# Side-chain changes in a minibinder against YjcF

The target was YjcF, a putative N-acetyltransferase from Planctomycetes bacterium Pan216, and the sequence used may represent one domain of the protein. The site comprised a β-strand near its N-terminus and a neighbouring helix.

Target sequence: MLKGMNTLTLEWIDRPECLRHALAIRREVFIAEQAVPEEIEIDEHDAAPLTSSRVRHALASILGNPAGTARMLLPSDQDQLVRVGRVAVRQPHRGQGLGTALMRFAQDEARGLGYSGVTVAAQVIVRDFYERLGYVPRGEVFVEADIDHLWMDLRFDGDRGSRE

Starting binder sequence: QLLKDLDPDAETQFDLEDPEEARELAREARRRGLRVRVKTHYNLEDGSQIIEITISPNPGGYRPYRPR

The two are predicted to dock like this:
Amino acid sequence: MLKGMNTLTLEWIDRPECLRHALAIRREVFIAEQAVPEEIEIDEHDAAPLTSSRVRHALASILGNPAGTARMLLPSDQDQLVRVGRVAVRQPHRGQGLGTALMRFAQDEARGLGYSGVTVAAQVIVRDFYERLGYVPRGEVFVEADIDHLWMDLRFDGDRGSRE
Amino acid sequence: QLLKDLDPDAETQFDLEDPEEARELAREARRRGLRVRVKTHYNLEDGSQIIEITISPNPGGYRPYRPR
Repeated sequence: MLKGMNTLTLEWIDRPECLRHALAIRREVFIAEQAVPEEIEIDEHDAAPLTSSRVRHALASILGNPAGTARMLLPSDQDQLVRVGRVAVRQPHRGQGLGTALMRFAQDEARGLGYSGVTVAAQVIVRDFYERLGYVPRGEVFVEADIDHLWMDLRFDGDRGSRE
Repeated sequence: QLLKDLDPDAETQFDLEDPEEARELAREARRRGLRVRVKTHYNLEDGSQIIEITISPNPGGYRPYRPR
């Protein structure tokens, strides 16, 4: 416990109360601010994630206060890429690198679990954010929910990172 | 190494600075069938990082599913 420290904490959610915080952040950011319909924002991966081997939810907290979240979908085939999405940071905490920290937290977990990398279905308008993290576009722009999207991939080279 | 004297009936916490060491600890604990919880803490004043690995015996509640 780092109680005496002025900290940003990132964790994979394993208790229902923390999941409720993560979903509240998504409702605030996507539904309230961005007017995403609830039936699109909340999907089957949110129904019983704590009993699933295929879904992980991350919570970012600043000084113990929930501040951001991300969701990671784990394919059964480790030769595939994990899918990260639903990245949300509460308005008072934006501009402080929490989105980057959440993505790196997910990337570290995917690497530790033996996956080949991470993929995102990024809105084209936020392409630069993912490119700064080393993600590379794949395929053509596609439309989902009337918004332009692009798959972007980060492939790991850590297990083969030796130059020798 | 870190797991040599582990009490299999208790919850044990390790605080590590090296992400590669943390991943290896977590992987080995999972291979032993233990519950692993990962939290990463960043000190906002100096930018230092601590990776908190909590290892515990058979869980009484939810845990991540292991691949078959």

In the 68-residue starting design, the second strand paired with the target strand around L8 and L10, while the first helix faced target D108 to G112. Each mutant was made from the best design so far, the incumbent, and compared with it. All structures and effects were computed predictions, and none was confirmed by experiment.

## 1. H to F at position 41

Binder H41, in the second strand, packed against target T9 and hydrogen-bonded to it. With F in its place, predicted binding was unchanged, and the starting design remained the incumbent. The new ring lost the hydrogen bond but touched target T9 and K3, while binder D15 and E52 formed salt bridges with that lysine. These gains may have offset the loss.

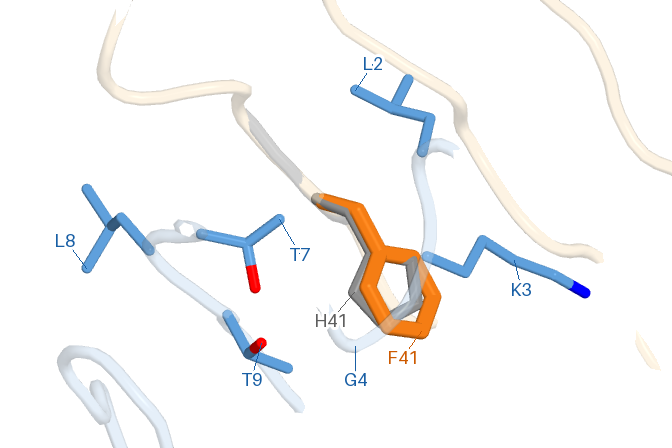
H to F at position 41 near target K3 and T9, with the old side chain gray, the new one orange and target residues blue. Dashes in these pictures mark polar contacts in a single prediction; a bond that most other predictions lack is treated as absent in the text.

## 2. R to W at position 23

In the first helix, binder R23 formed a salt bridge with target D108 and lay against R111 and G112. Substituting W was expected to enhance affinity, and this mutant became the incumbent. W23 gave up the salt bridge but still packed on R111 and G112, and binder R27 now reached G112. A broad, neutral ring probably suited this patch because it covered the surface without placing a positive charge beside R111.

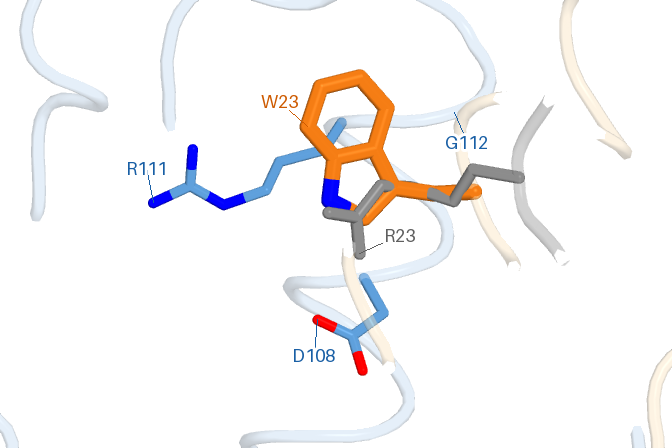
R to W at position 23, with target D108, R111 and G112.

## 3. R to T at position 27

One helical turn along, binder R27 rested on target G112. The T mutant scored below the incumbent and was discarded. Although T27 hydrogen-bonded to the backbone of G112, its short side chain presumably covered less of the surface that a glycine leaves exposed.

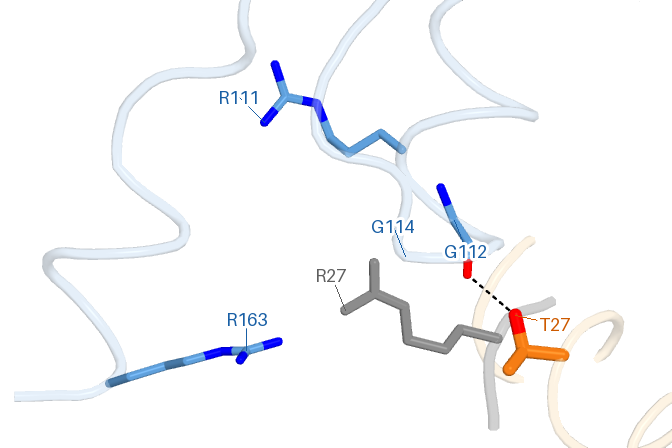
R to T at position 27, with target R111, G112 and G114.

## 4. R to E at position 27

The same binder arginine, packed on target G112, was exchanged for an acidic residue. This was predicted to destabilize the complex, so R27 stayed. E27 made no steady contact and the binder shifted, separating its W23, R30 and V38 from target R111, L113 and F105, respectively. A carboxylate may have been poorly suited to the backbone carbonyls at the end of the target helix.

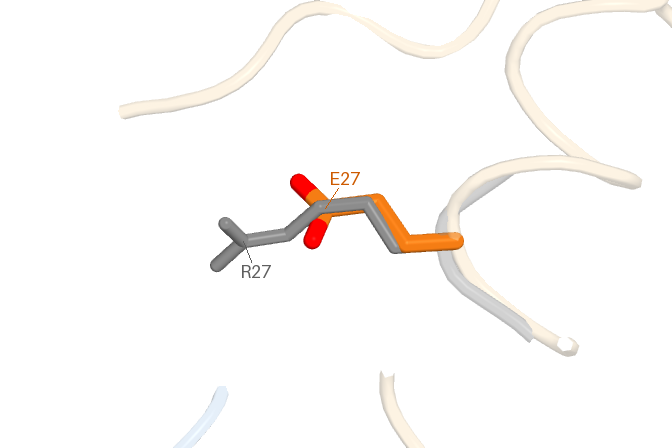
R to E at position 27, with the old binder laid onto the new pose.

## 5. T to I at position 40

Binder T40, in the second strand, shared a backbone hydrogen bond with target L10 and packed on F105. Predicted binding was reduced with I, and the change was dropped. Both contacts survived, but the binder moved, and its R27 and H41 lost their packing on target G112 and T9. The larger side chain may have been hard to accommodate in the original arrangement.

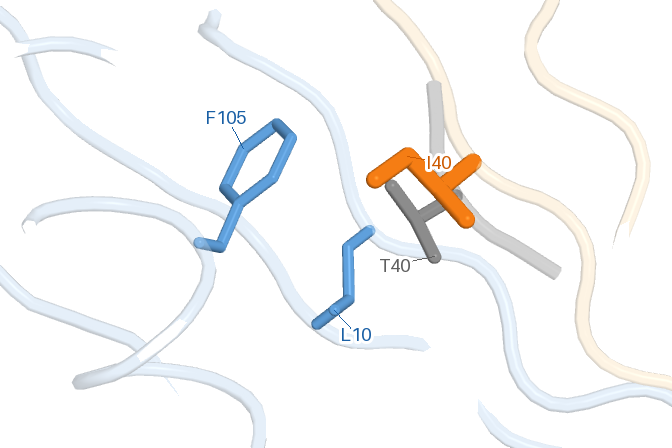
T to I at position 40, with target L10 and F105.

## 6. R to L at position 30

Binder R30, in the first helix, formed a salt bridge with target E109 and packed on L113, despite the like charge of target R56 nearby. Replacing it with L brought a predicted loss, leaving the incumbent in place. L30 found no steady partner and the pose shifted, suggesting that hydrophobicity could not replace the reach and charge of arginine.

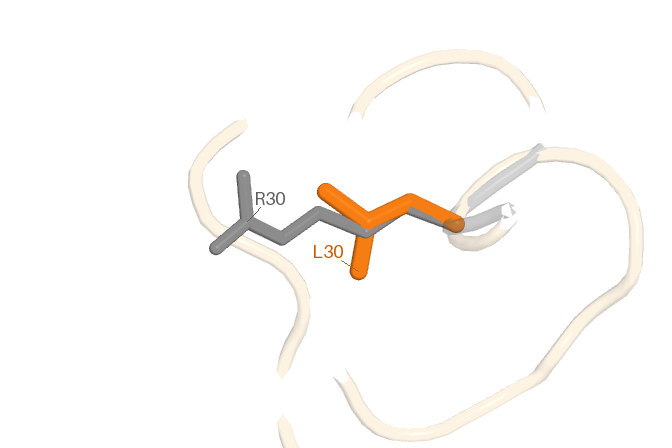
R to L at position 30, with the old binder laid onto the new pose.

## 7. R to Y at position 27

Binder R27, still lying on target G112, was changed to an aromatic residue. This mutant scored far above the incumbent and replaced it. Y27 packed on target G112 and G114 and made a backbone-to-backbone hydrogen bond with G112, which binder R30 now also touched. Glycines let a flat ring approach the main chain closely, probably providing coverage that neither T nor E could offer.

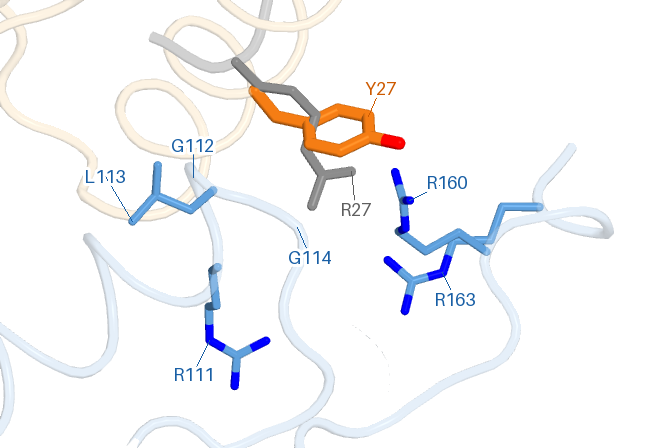
R to Y at position 27, with target R111, G112, L113 and G114.

## 8. K to V at position 39

From the second strand, binder K39 lay across target T9 and E11. V made no appreciable difference to predicted binding and was not adopted. It only grazed target T9, L10 and E11, and binder R30 lost its packing on G112. The lysine's contacts apparently contributed little.

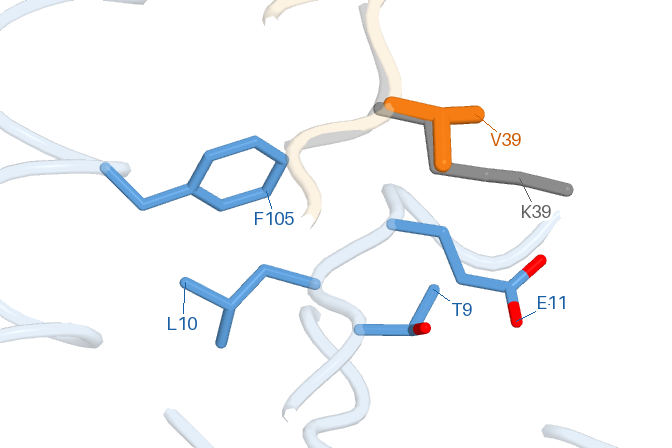
K to V at position 39, with target T9, L10 and E11.

## 9. K to E at position 4

Binder K4 sat in a loop without steady target contact. Reversing its charge left the mutant level with the incumbent, which was retained. E4 likewise had no partner, as might be expected away from the interface. Binder R30 again lost its packing on target G112, at no evident cost.

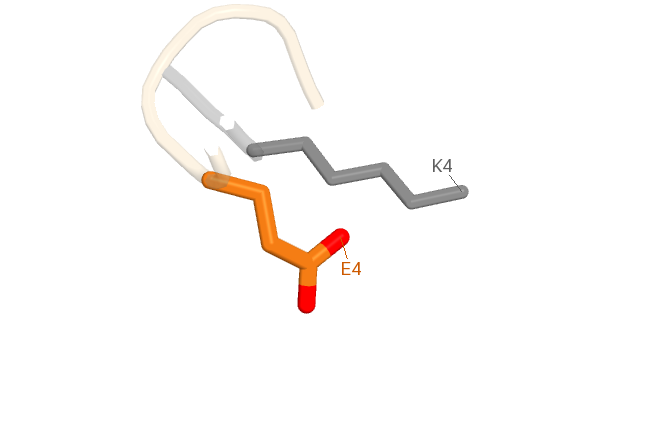
K to E at position 4 of the binder.

## 10. V to L at position 38

Binder V38, in the second strand, packed against target F105. The change to L was expected to reduce affinity sharply and was rejected. L38 brushed target L10, E11, W12, F105 and E109 without settling against any of them. The compact, β-branched valine probably fitted a space that the longer leucine could not, and valine also favors strand conformations.

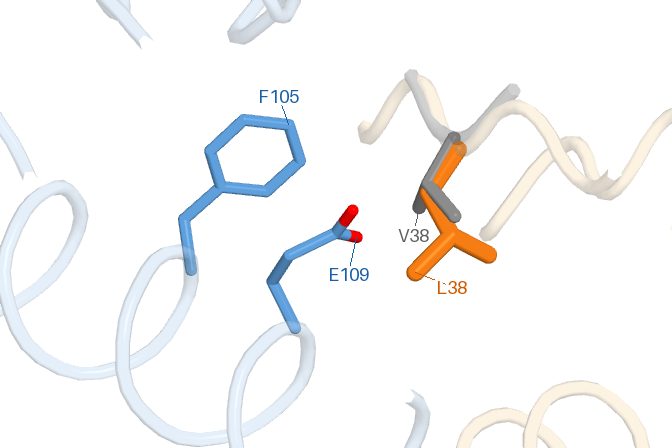
V to L at position 38, with target F105 and E109.

## 11. E to L at position 52

In the third strand, binder E52 had no consistent contact with the target. Predicted binding was unchanged with L, so E52 was kept. L52 also stayed clear of the target. Elsewhere, binder R37 gained a salt bridge with target D14 and binder R30 lost its packing on G112, with no apparent net effect.

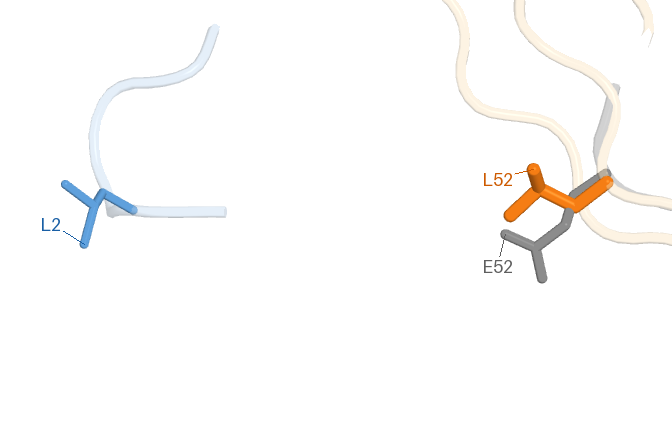
E to L at position 52, with target L2.

## 12. A to T at position 26

Binder A26, in the first helix, only skimmed target G112. The T mutant scored about the same as the incumbent and was set aside. T26 made equally marginal contact, suggesting room for a slightly larger residue but little benefit from one.

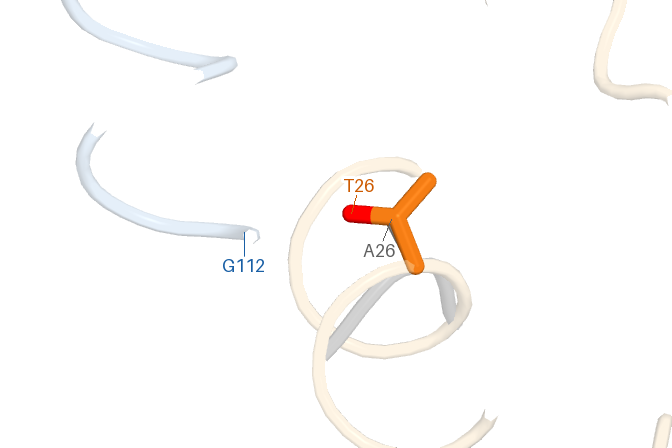
A to T at position 26, with target G112.

## 13. H to Q at position 41

Binder H41, with its packing and hydrogen bond to target T9, was replaced by another polar residue. There was neither a predicted gain nor a loss, and the incumbent stood. Q41 preserved both interactions, and binder E45 gained a hydrogen bond to target N6. Together with the F mutant, this suggested a tolerant position.

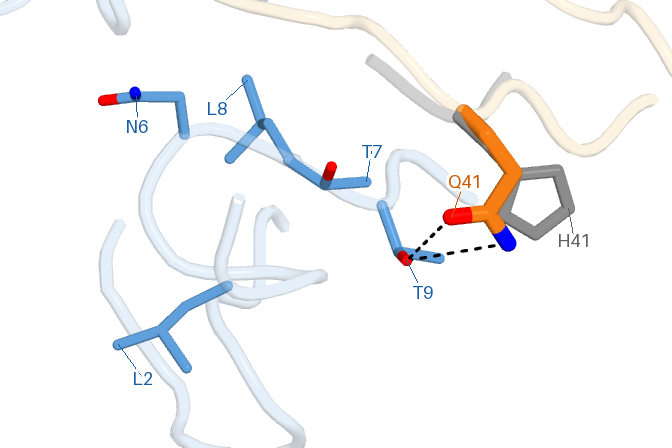
H to Q at position 41, with target N6, T7, L8 and T9.

## 14. Y to I at position 42

Binder Y42, in the second strand, shared a backbone hydrogen bond with target L8 and packed on L8 and L10. With I, predicted binding was improved, and the mutant became the incumbent. I42 kept both interactions with L8 but no longer packed on L10, so the contacts alone did not explain the gain. A β-branched residue may have steadied the paired strand.

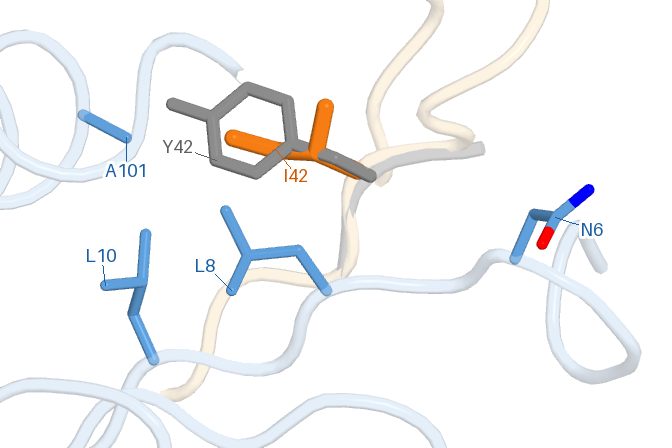
Y to I at position 42, with target N6, L8, L10 and A101.

## 15. R to K at position 66

Binder R66 lay in the C-terminal loop and had no steady target partner. The change to K was neutral for predicted affinity and was not carried forward. K66 retained the charge and was similarly uninvolved in the interface.

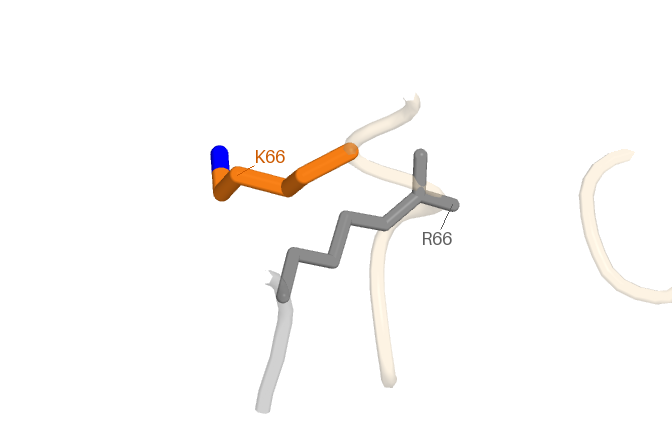
R to K at position 66, with the old binder laid onto the new pose.

## 16. T to A at position 40

Binder T40 now packed on target L10 as well as F105, alongside its backbone hydrogen bond to L10. The A mutant scored on a par with the incumbent, so T40 remained. A40 preserved all these contacts. Given the predicted loss with I, small size appeared to matter more here than the hydroxyl group.

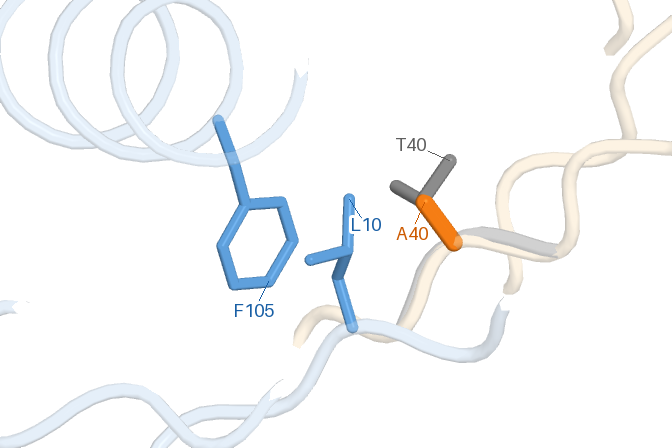
T to A at position 40, with target L10 and F105.

## 17. R to G at position 30

Binder R30 retained its salt bridge to target E109 and its packing on L113, and also hydrogen-bonded to the G112 backbone. Changing it to G caused a large predicted loss, and the incumbent was kept. G30 had no steady contact, the pose shifted, and binder Y27 lost its hydrogen bond to target G112 and its packing on G114. As with L, an anchor seemed to have been removed, and glycine may also have weakened the helix.

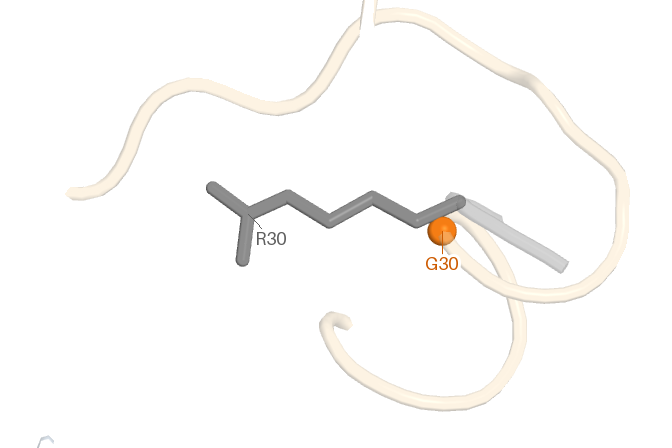
R to G at position 30, with the old binder laid onto the new pose.

## What the target favored

The best design combined R to W at position 23, R to Y at position 27 and Y to I at position 42. It scored far above the starting design, and its interface was predicted with confidence.

Final binder sequence: QLLKDLDPDAETQFDLEDPEEAWELAYEARRRGLRVRVKTHINLEDGSQIIEITISPNPGGYRPYRPR

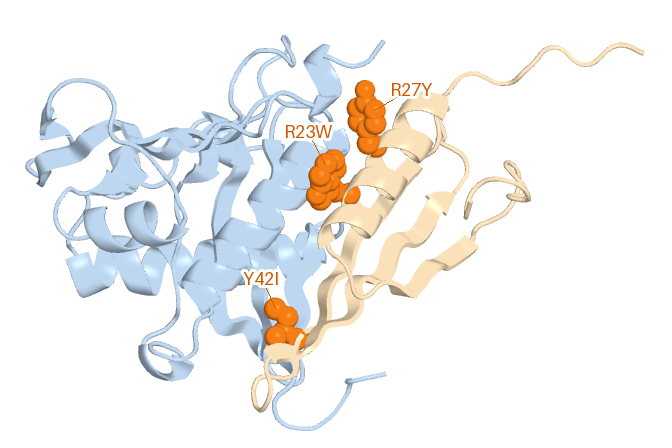
The final complex, with the target pale blue, the binder pale orange and side chains that differ from the start as orange spheres.

On the binder helix, the predictions favored large aromatic side chains: W23 against target D108, R111 and R160, and Y27 over target G112, G114 and R160. They also favored a long, positive residue at position 30, able to reach target E109, L113 and the G112 backbone.

Along the binder strand, positions 40, 42 and 44 made backbone hydrogen bonds to target L10, L8 and N6. The preferred side chains were V at 38 and a small T or A at 40, both against target F105, with I at 42 against target L8. Positions 39 and 41 tolerated the changes tried, as did 4, 26, 52 and 66. The predictions argued against extra bulk at 38 or 40, a short or acidic residue at 27, and removal of the arginine at 30.